# Nanobody mutations against an M67 family metallopeptidase

The target is an M67 family metallopeptidase from Actinomycetota.

Target sequence: MVELDTLFAKEIVEHGLREFPNEACGLIAGTDGSAVKVFTMRNMDESAMSYRLDPTEQLRVTKEIEEAGSELWGIYHTHTHTEAYPSETDRDRARWVQPFYPDVYYLVVSLSDRDSPVVRAFRITDGEVAEEELTIR

Starting nanobody, numbered sequentially along the chain: EVQLVESGGGLVQPGGSLTLSCAASGFTVSDSPMAWYRQAPGKKRELVAAIIISGLTNYMDSVKGRFTISRDNAKNSVYLQMNSLRAEDTAVYYCARRDLGTMRKLSWGQGTLVTVSS

Backbone model:
Amino acid sequence: MVELDTLFAKEIVEHGLREFPNEACGLIAGTDGSAVKVFTMRNMDESAMSYRLDPTEQLRVTKEIEEAGSELWGIYHTHTHTEAYPSETDRDRARWVQPFYPDVYYLVVSLSDRDSPVVRAFRITDGEVAEEELTIR
Amino acid sequence: EVQLVESGGGLVQPGGSLTLSCAASGFTVSDSPMAWYRQAPGKKRELVAAIIISGLTNYMDSVKGRFTISRDNAKNSVYLQMNSLRAEDTAVYYCARRDLGTMRKLSWGQGTLVTVSS
């Protein structure tokens, strides 16, 4: 079971709504298995169908996470027209990330109904998706 | 231009040890997640060991306790200490750099051959 503070979930959804119809993305820091800070980040692709974090910003954020004594807890992005589930592209990208961060959660937000956003959490190992039960509170 | 140059491979008997080196240029090794992968003939390339920006490490199960990844920022290099080598460790070993961003594939060196044989 994965818990995410309502404030952080709102922050992620609001970021997605601001960037709509482009995908939004970012990083989430955690301590002791719990999310503690959201880093909303620029989607360098500026696209409704793909995302890419700014490498300079990613380096800065990663160092900030480490200086706070925390760890990378999650990576999120939004889907503007599809369900909250990792696409084939998302699964392929996780192959290059997961070996370095084996405990990271992938959060996918669907804004296909912007009045009713959906947030789901996953682990992706060797391209295999495992959904985690997410509790927002 | 990013370059990764592996060295230190060779022929070794089972139970032996080798140290692989990866000299990096065009970036600072402490600013990127770095890894060693290996590829045996006819098989897919697989992760052996990784070190992330914080210095935290992880290993594939079959090499835990035998292999150690490390880096030397002054020499801008990454190492793989391989102990208690087994025949199944025979492979070409590749140094890899993870480009930042969630959509990027790895940058690879040319590889160094490790052969574990009686």

All structures and effects on binding here come from computer predictions, not laboratory measurements.

## Step 1: L100→Q

The predicted verdict on L100→Q is a badly impaired binder. In CDR3, L100 rests against target P55, Q58 and L59, and the glutamine variant cannot be placed confidently. A polar amide probably suits this largely greasy patch poorly. The starting design remains the baseline.

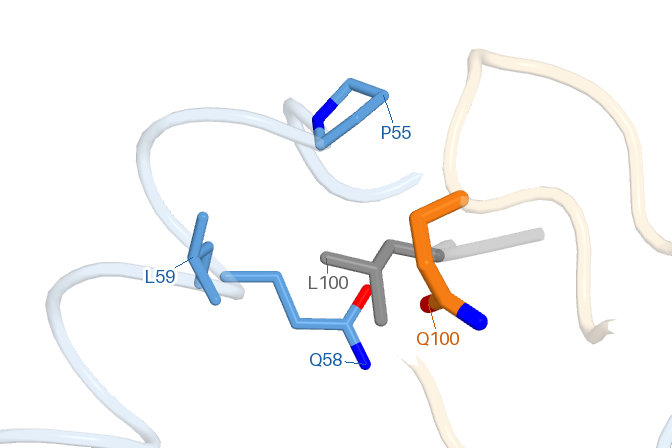
L100→Q laid onto the baseline pose, with the old side chain gray, the new one orange and target P55, Q58 and L59 blue. The close-ups each come from a single predicted structure, whose polar contacts are dashed; the discussion ignores those that don't recur across predictions.

## Step 2: A50→V/I53→L

This variant is one to drop, with much weaker modelled binding. In CDR2, A50 touches target F100, while I53 lies against T62 and E66 on a target helix. Valine may crowd the ring, or leucine may fit the helix poorly, but no reliable pose emerges and neither mutation is isolated.

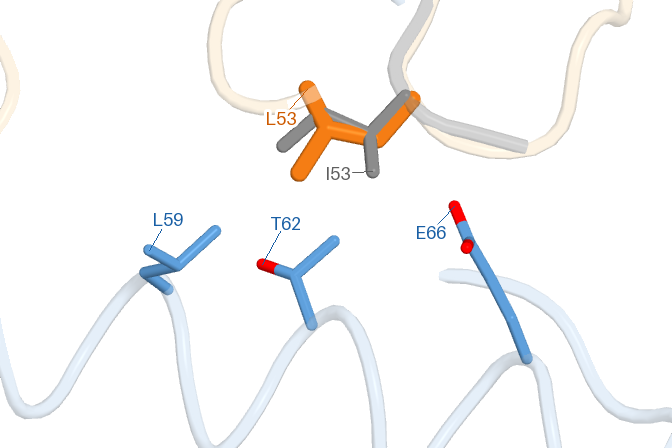
I53→L overlaid on the baseline pose beside target L59, T62 and E66.

## Step 3: D31→A

D31→A is predicted to weaken binding sharply. In CDR1, D31 touches target L59 and forms a salt bridge with target K63. Alanine cannot pair with that charge, which may be why the variant finds no convincing placement.

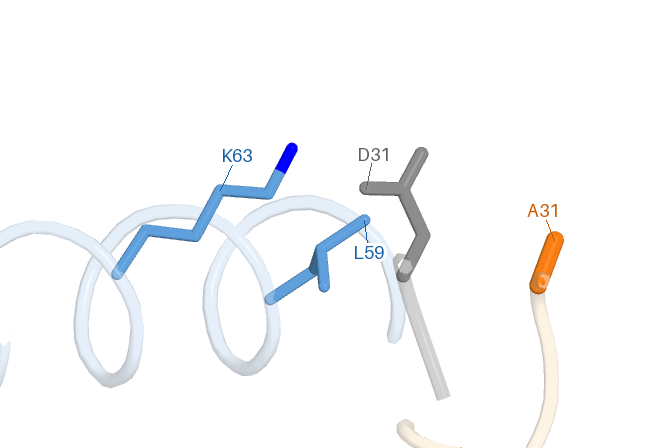
D31→A near target L59 and K63.

## Step 4: M103→G/K105→P

Against the baseline, this pair lowers predicted affinity. Binder M103 leans on target R93, and binder K105 on target W96. Glycine loosens a backbone and proline restricts it, so either could reshape CDR3, though the pose is too uncertain to show how.

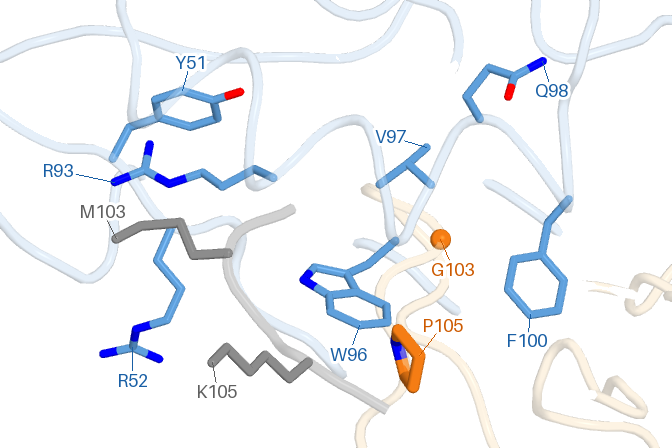
M103→G/K105→P overlaid on the baseline pose near target Y51, R93 and W96.

## Step 5: M103→G

For M103→G alone, the computed verdict is severe impairment, with no trustworthy pose. Losing methionine's packing against target R93 is a plausible cause. The previous pair suffers less, suggesting that its proline partly offsets the damage.

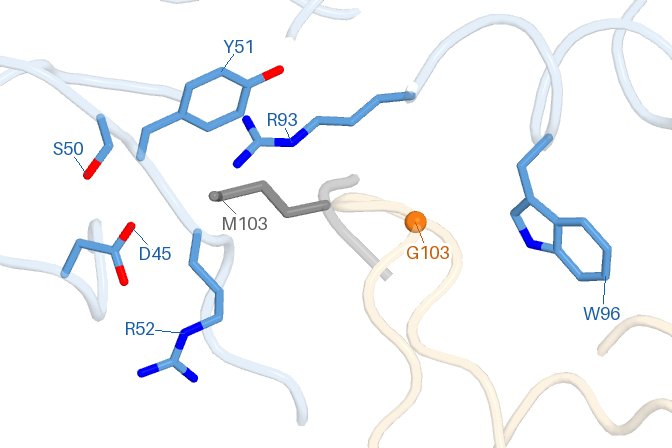
M103→G among target Y51, R52, R93 and W96.

## Step 6: D31→P

The D31→P variant is discarded, as it is expected to bind far worse. Its placement is unresolved, but proline, like alanine, removes the charge that pairs with target K63.

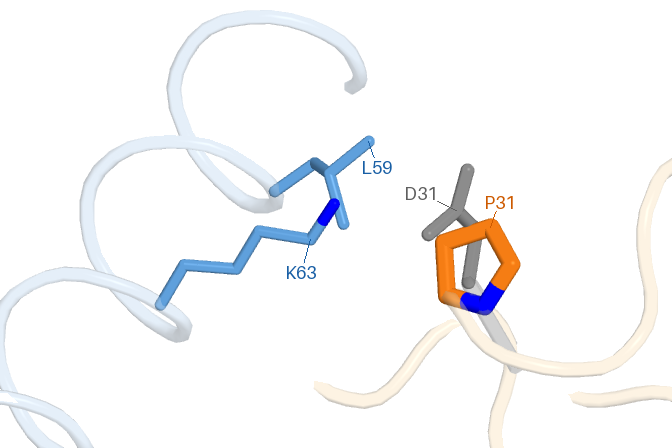
D31→P overlaid on the baseline pose beside target L59 and K63.

## Step 7: A50→I/T102→I

The computation has this pair weakening binding greatly. Binder A50 meets target F100 and binder T102 meets target Y51, while the variant's contacts are uncertain. A branched residue at position 50 again accompanies a loss, consistent with limited room, although T102→I could also be responsible.

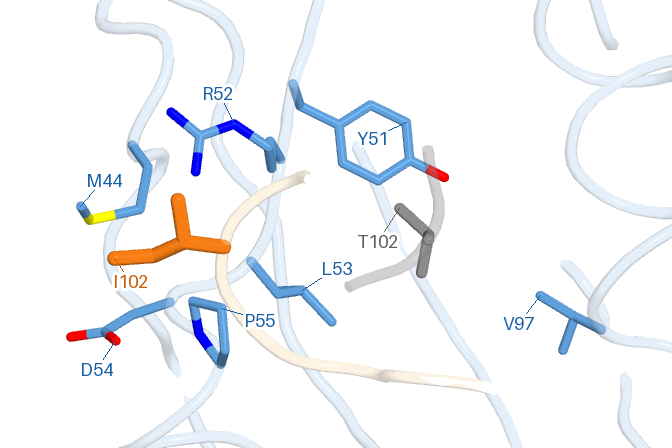
T102→I overlaid on the baseline pose near target Y51, R52 and L53.

## Step 8: P33→A

Relative to the baseline, P33→A cuts predicted affinity steeply and leaves the pose in doubt. Binder P33 sits against target F100. Alanine offers less surface and less rigidity, and CDR1 may need both.

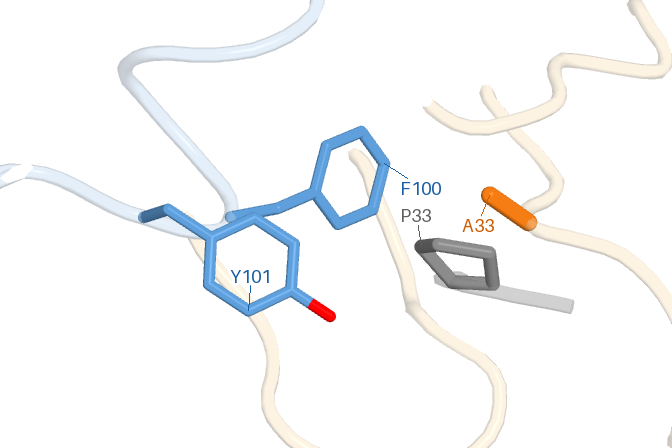
P33→A beside target F100 and Y101.

## Step 9: T102→Y

The predicted verdict on T102→Y is an improved binder. Where threonine touches target Y51, tyrosine lies against target R52, and an aromatic ring is generally a good partner for arginine's flat, charged group.

The surrounding loop adjusts too. Binder M103 reaches target L53, and the backbone hydrogen bond to target Q58 passes from binder G101 to L100. Binder L100 leaves target P55, and binder R98 loses its hydrogen bond to the target W96 backbone. This variant becomes the baseline.

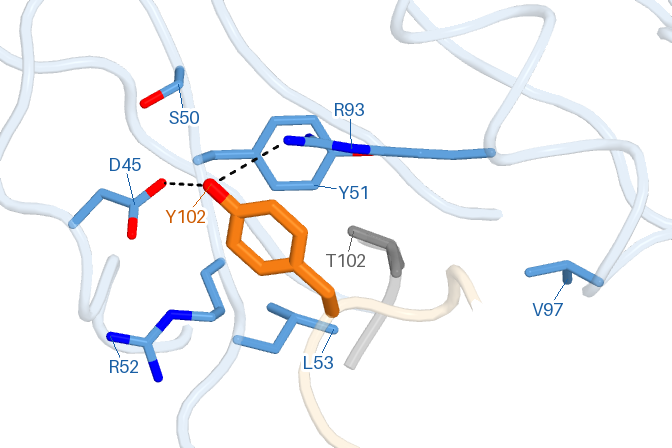
T102→Y among target Y51, R52, L53 and R93.

## Step 10: L106→I

L106→I is one to drop, with far poorer modelled binding and no dependable pose. Binder L106 touches target W96 and F100. Isoleucine branches closer to the backbone, which may disturb that fit or the base of CDR3.

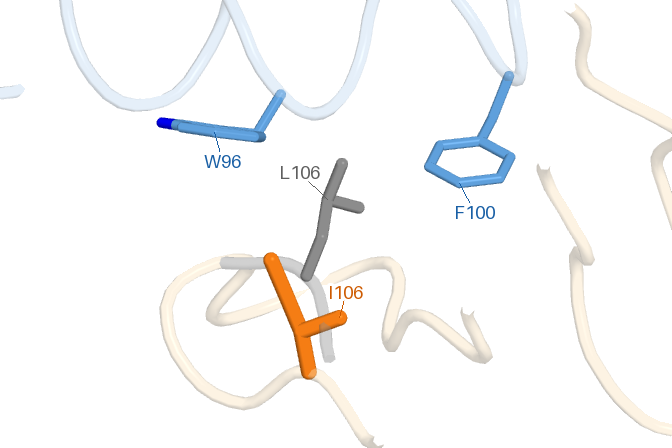
L106→I beside target W96 and F100.

## Step 11: D31→G/Y102→W

This pair is predicted to weaken binding heavily. It removes the salt bridge to target K63 and enlarges the ring facing target R52, and the resulting complex is uncertain. Earlier losses at binder position 31 make glycine a suspect without clearing tryptophan.

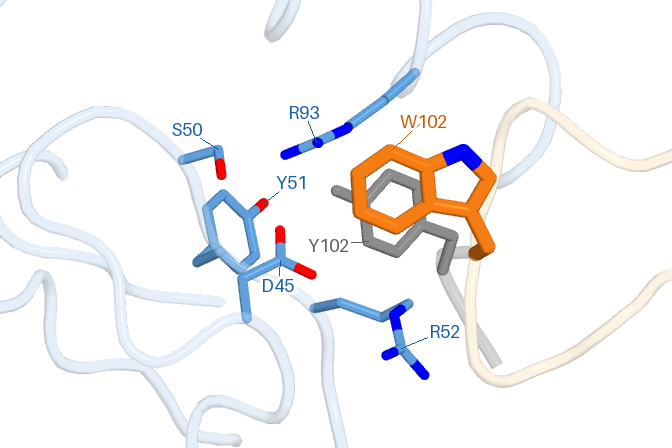
Y102→W near target Y51, R52 and R93.

## Step 12: D31→V/Y102→W

Against the baseline, this combination lowers expected affinity drastically, again without a settled pose. Valine cannot pair with target K63 either. Since tryptophan only appears alongside loss of binder D31, its own effect is unknown.

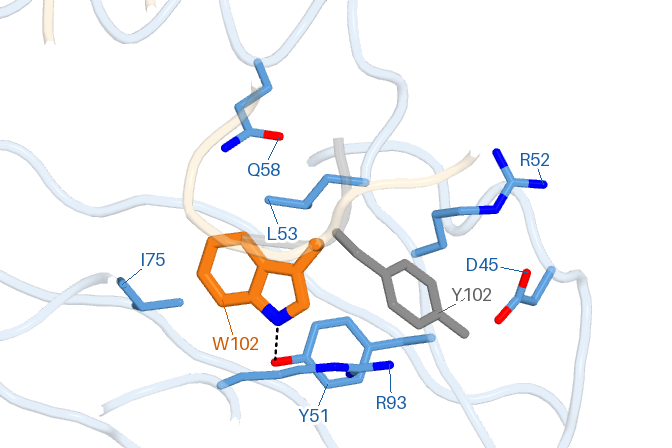
Y102→W among target R52, L53, I75 and R93.

## Step 13: S32→Y/R98→F

The computed verdict here is an improved binder. Binder S32 has no consistent contact, whereas Y32 reaches target L59. Binder R98 touches target F100, whereas F98 nestles against target W96, V97 and F100.

Elsewhere, binder D31, P33 and I53 gain packing with target K63, Y101 and E66, respectively. Binder L100 loses its hydrogen bond to target Q58 and its contact with L59, and binder R104 leaves target R93. Better burial of hydrophobic surface probably explains the gain, but neither mutation can take the credit alone. Both join T102→Y in the baseline.

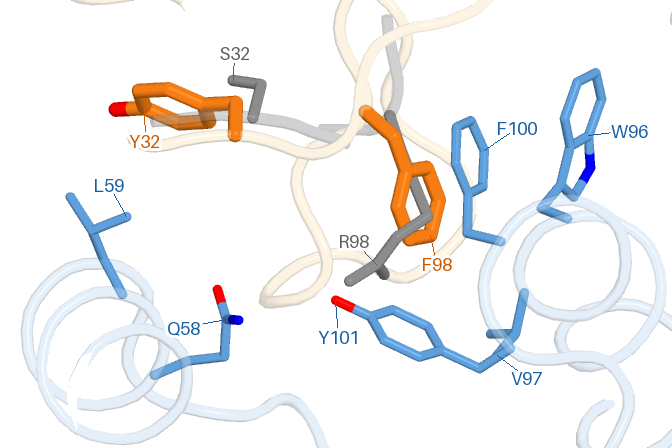
S32→Y/R98→F near target L59, W96, V97 and F100.

## Step 14: K105→P

The K105→P variant is a keeper, predicted to bind far better. In this baseline K105 has no stable target contact, while proline rests on target W96. Framework residues Y37 and W108 also pick up that tryptophan as binder L106 lets it go. Proline may hold CDR3 in a shape that lets the framework close in, and it is carried forward.

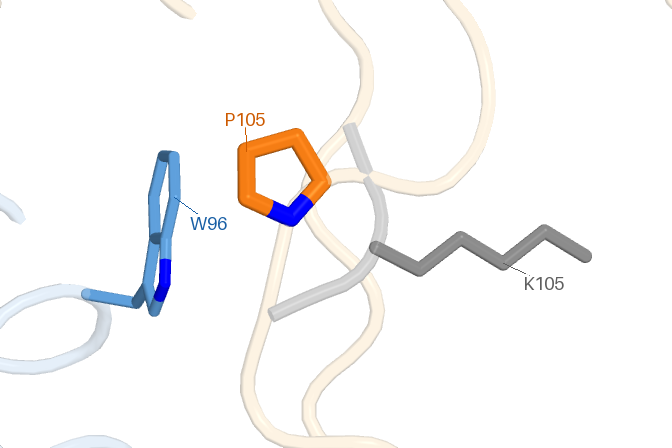
K105→P beside target W96.

## Step 15: Y102→G

Y102→G is computed to weaken binding severely. Tyrosine both packs against and hydrogen-bonds to target R52, while glycine only grazes target R52 and R93. New contacts from binder D31 to target L59 and binder L100 to target L72 apparently cannot compensate, so tyrosine stays.

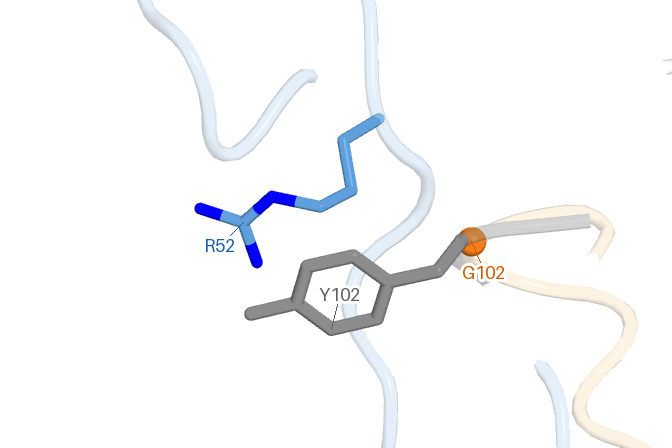
Y102→G beside target R52.

## Step 16: S54→K

Compared with the baseline, S54→K lowers predicted affinity. Binder S54 touches target E66 and hydrogen-bonds to it through its own backbone. Lysine keeps the packing but bonds to the target S70 backbone instead.

Binder I52 loses target E66 and Y101, and binder I53 loses target T62, although binder D31 regains target L59. A positive charge near glutamate looks attractive, yet it seems to unseat CDR2, so serine stays.

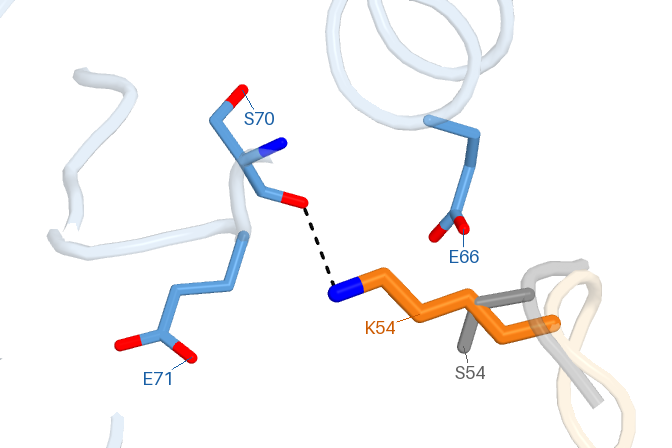
S54→K near target E66, S70 and E71.

## Final design: S32→Y/R98→F/T102→Y/K105→P

The best design is the one from step 14, which has a confidently modelled interface and is predicted to bind far better than the start.

Final sequence: EVQLVESGGGLVQPGGSLTLSCAASGFTVSDYPMAWYRQAPGKKRELVAAIIISGLTNYMDSVKGRFTISRDNAKNSVYLQMNSLRAEDTAVYYCARFDLGYMRPLSWGQGTLVTVSS

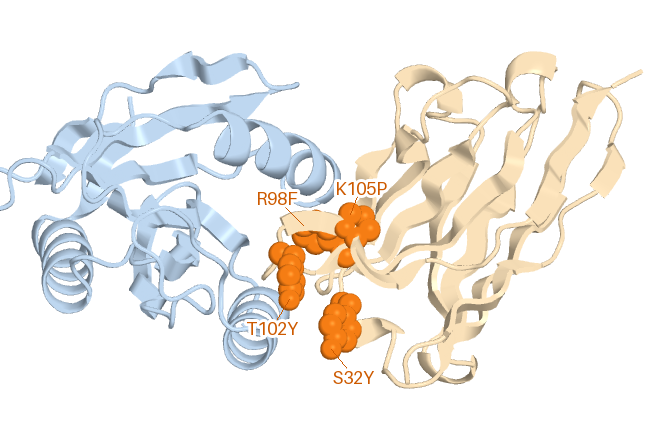
The final complex, with the target pale blue, the binder pale orange and the side chains that differ from the start as orange spheres.

## What this target wants

The predictions favor hydrophobic cover for target W96, V97, P99 and F100. Binder F98 touches much of this patch, with binder P105, Y37 and W108 around the tryptophan, and binder P33, A35 and A50 against the phenylalanine. They also favor keeping L106 and, tentatively, a small residue at position 50.

Along the target helix from L59 to E66, the preferred binder has an acidic D31 for target K63, an aromatic Y32 on target L59, and I53 and S54 with backbones bonded to target E66. In CDR3, the models favor tyrosine at 102 for target R52, flanked by hydrophobic L100 and M103, which end up against target L27 and target Y51, I75, R93 and V97, respectively.

On the binder, the predictions argue against removing the charge at 31, trimming P33, putting glutamine at 100 or glycine at 102 or 103, and adding lysine at 54.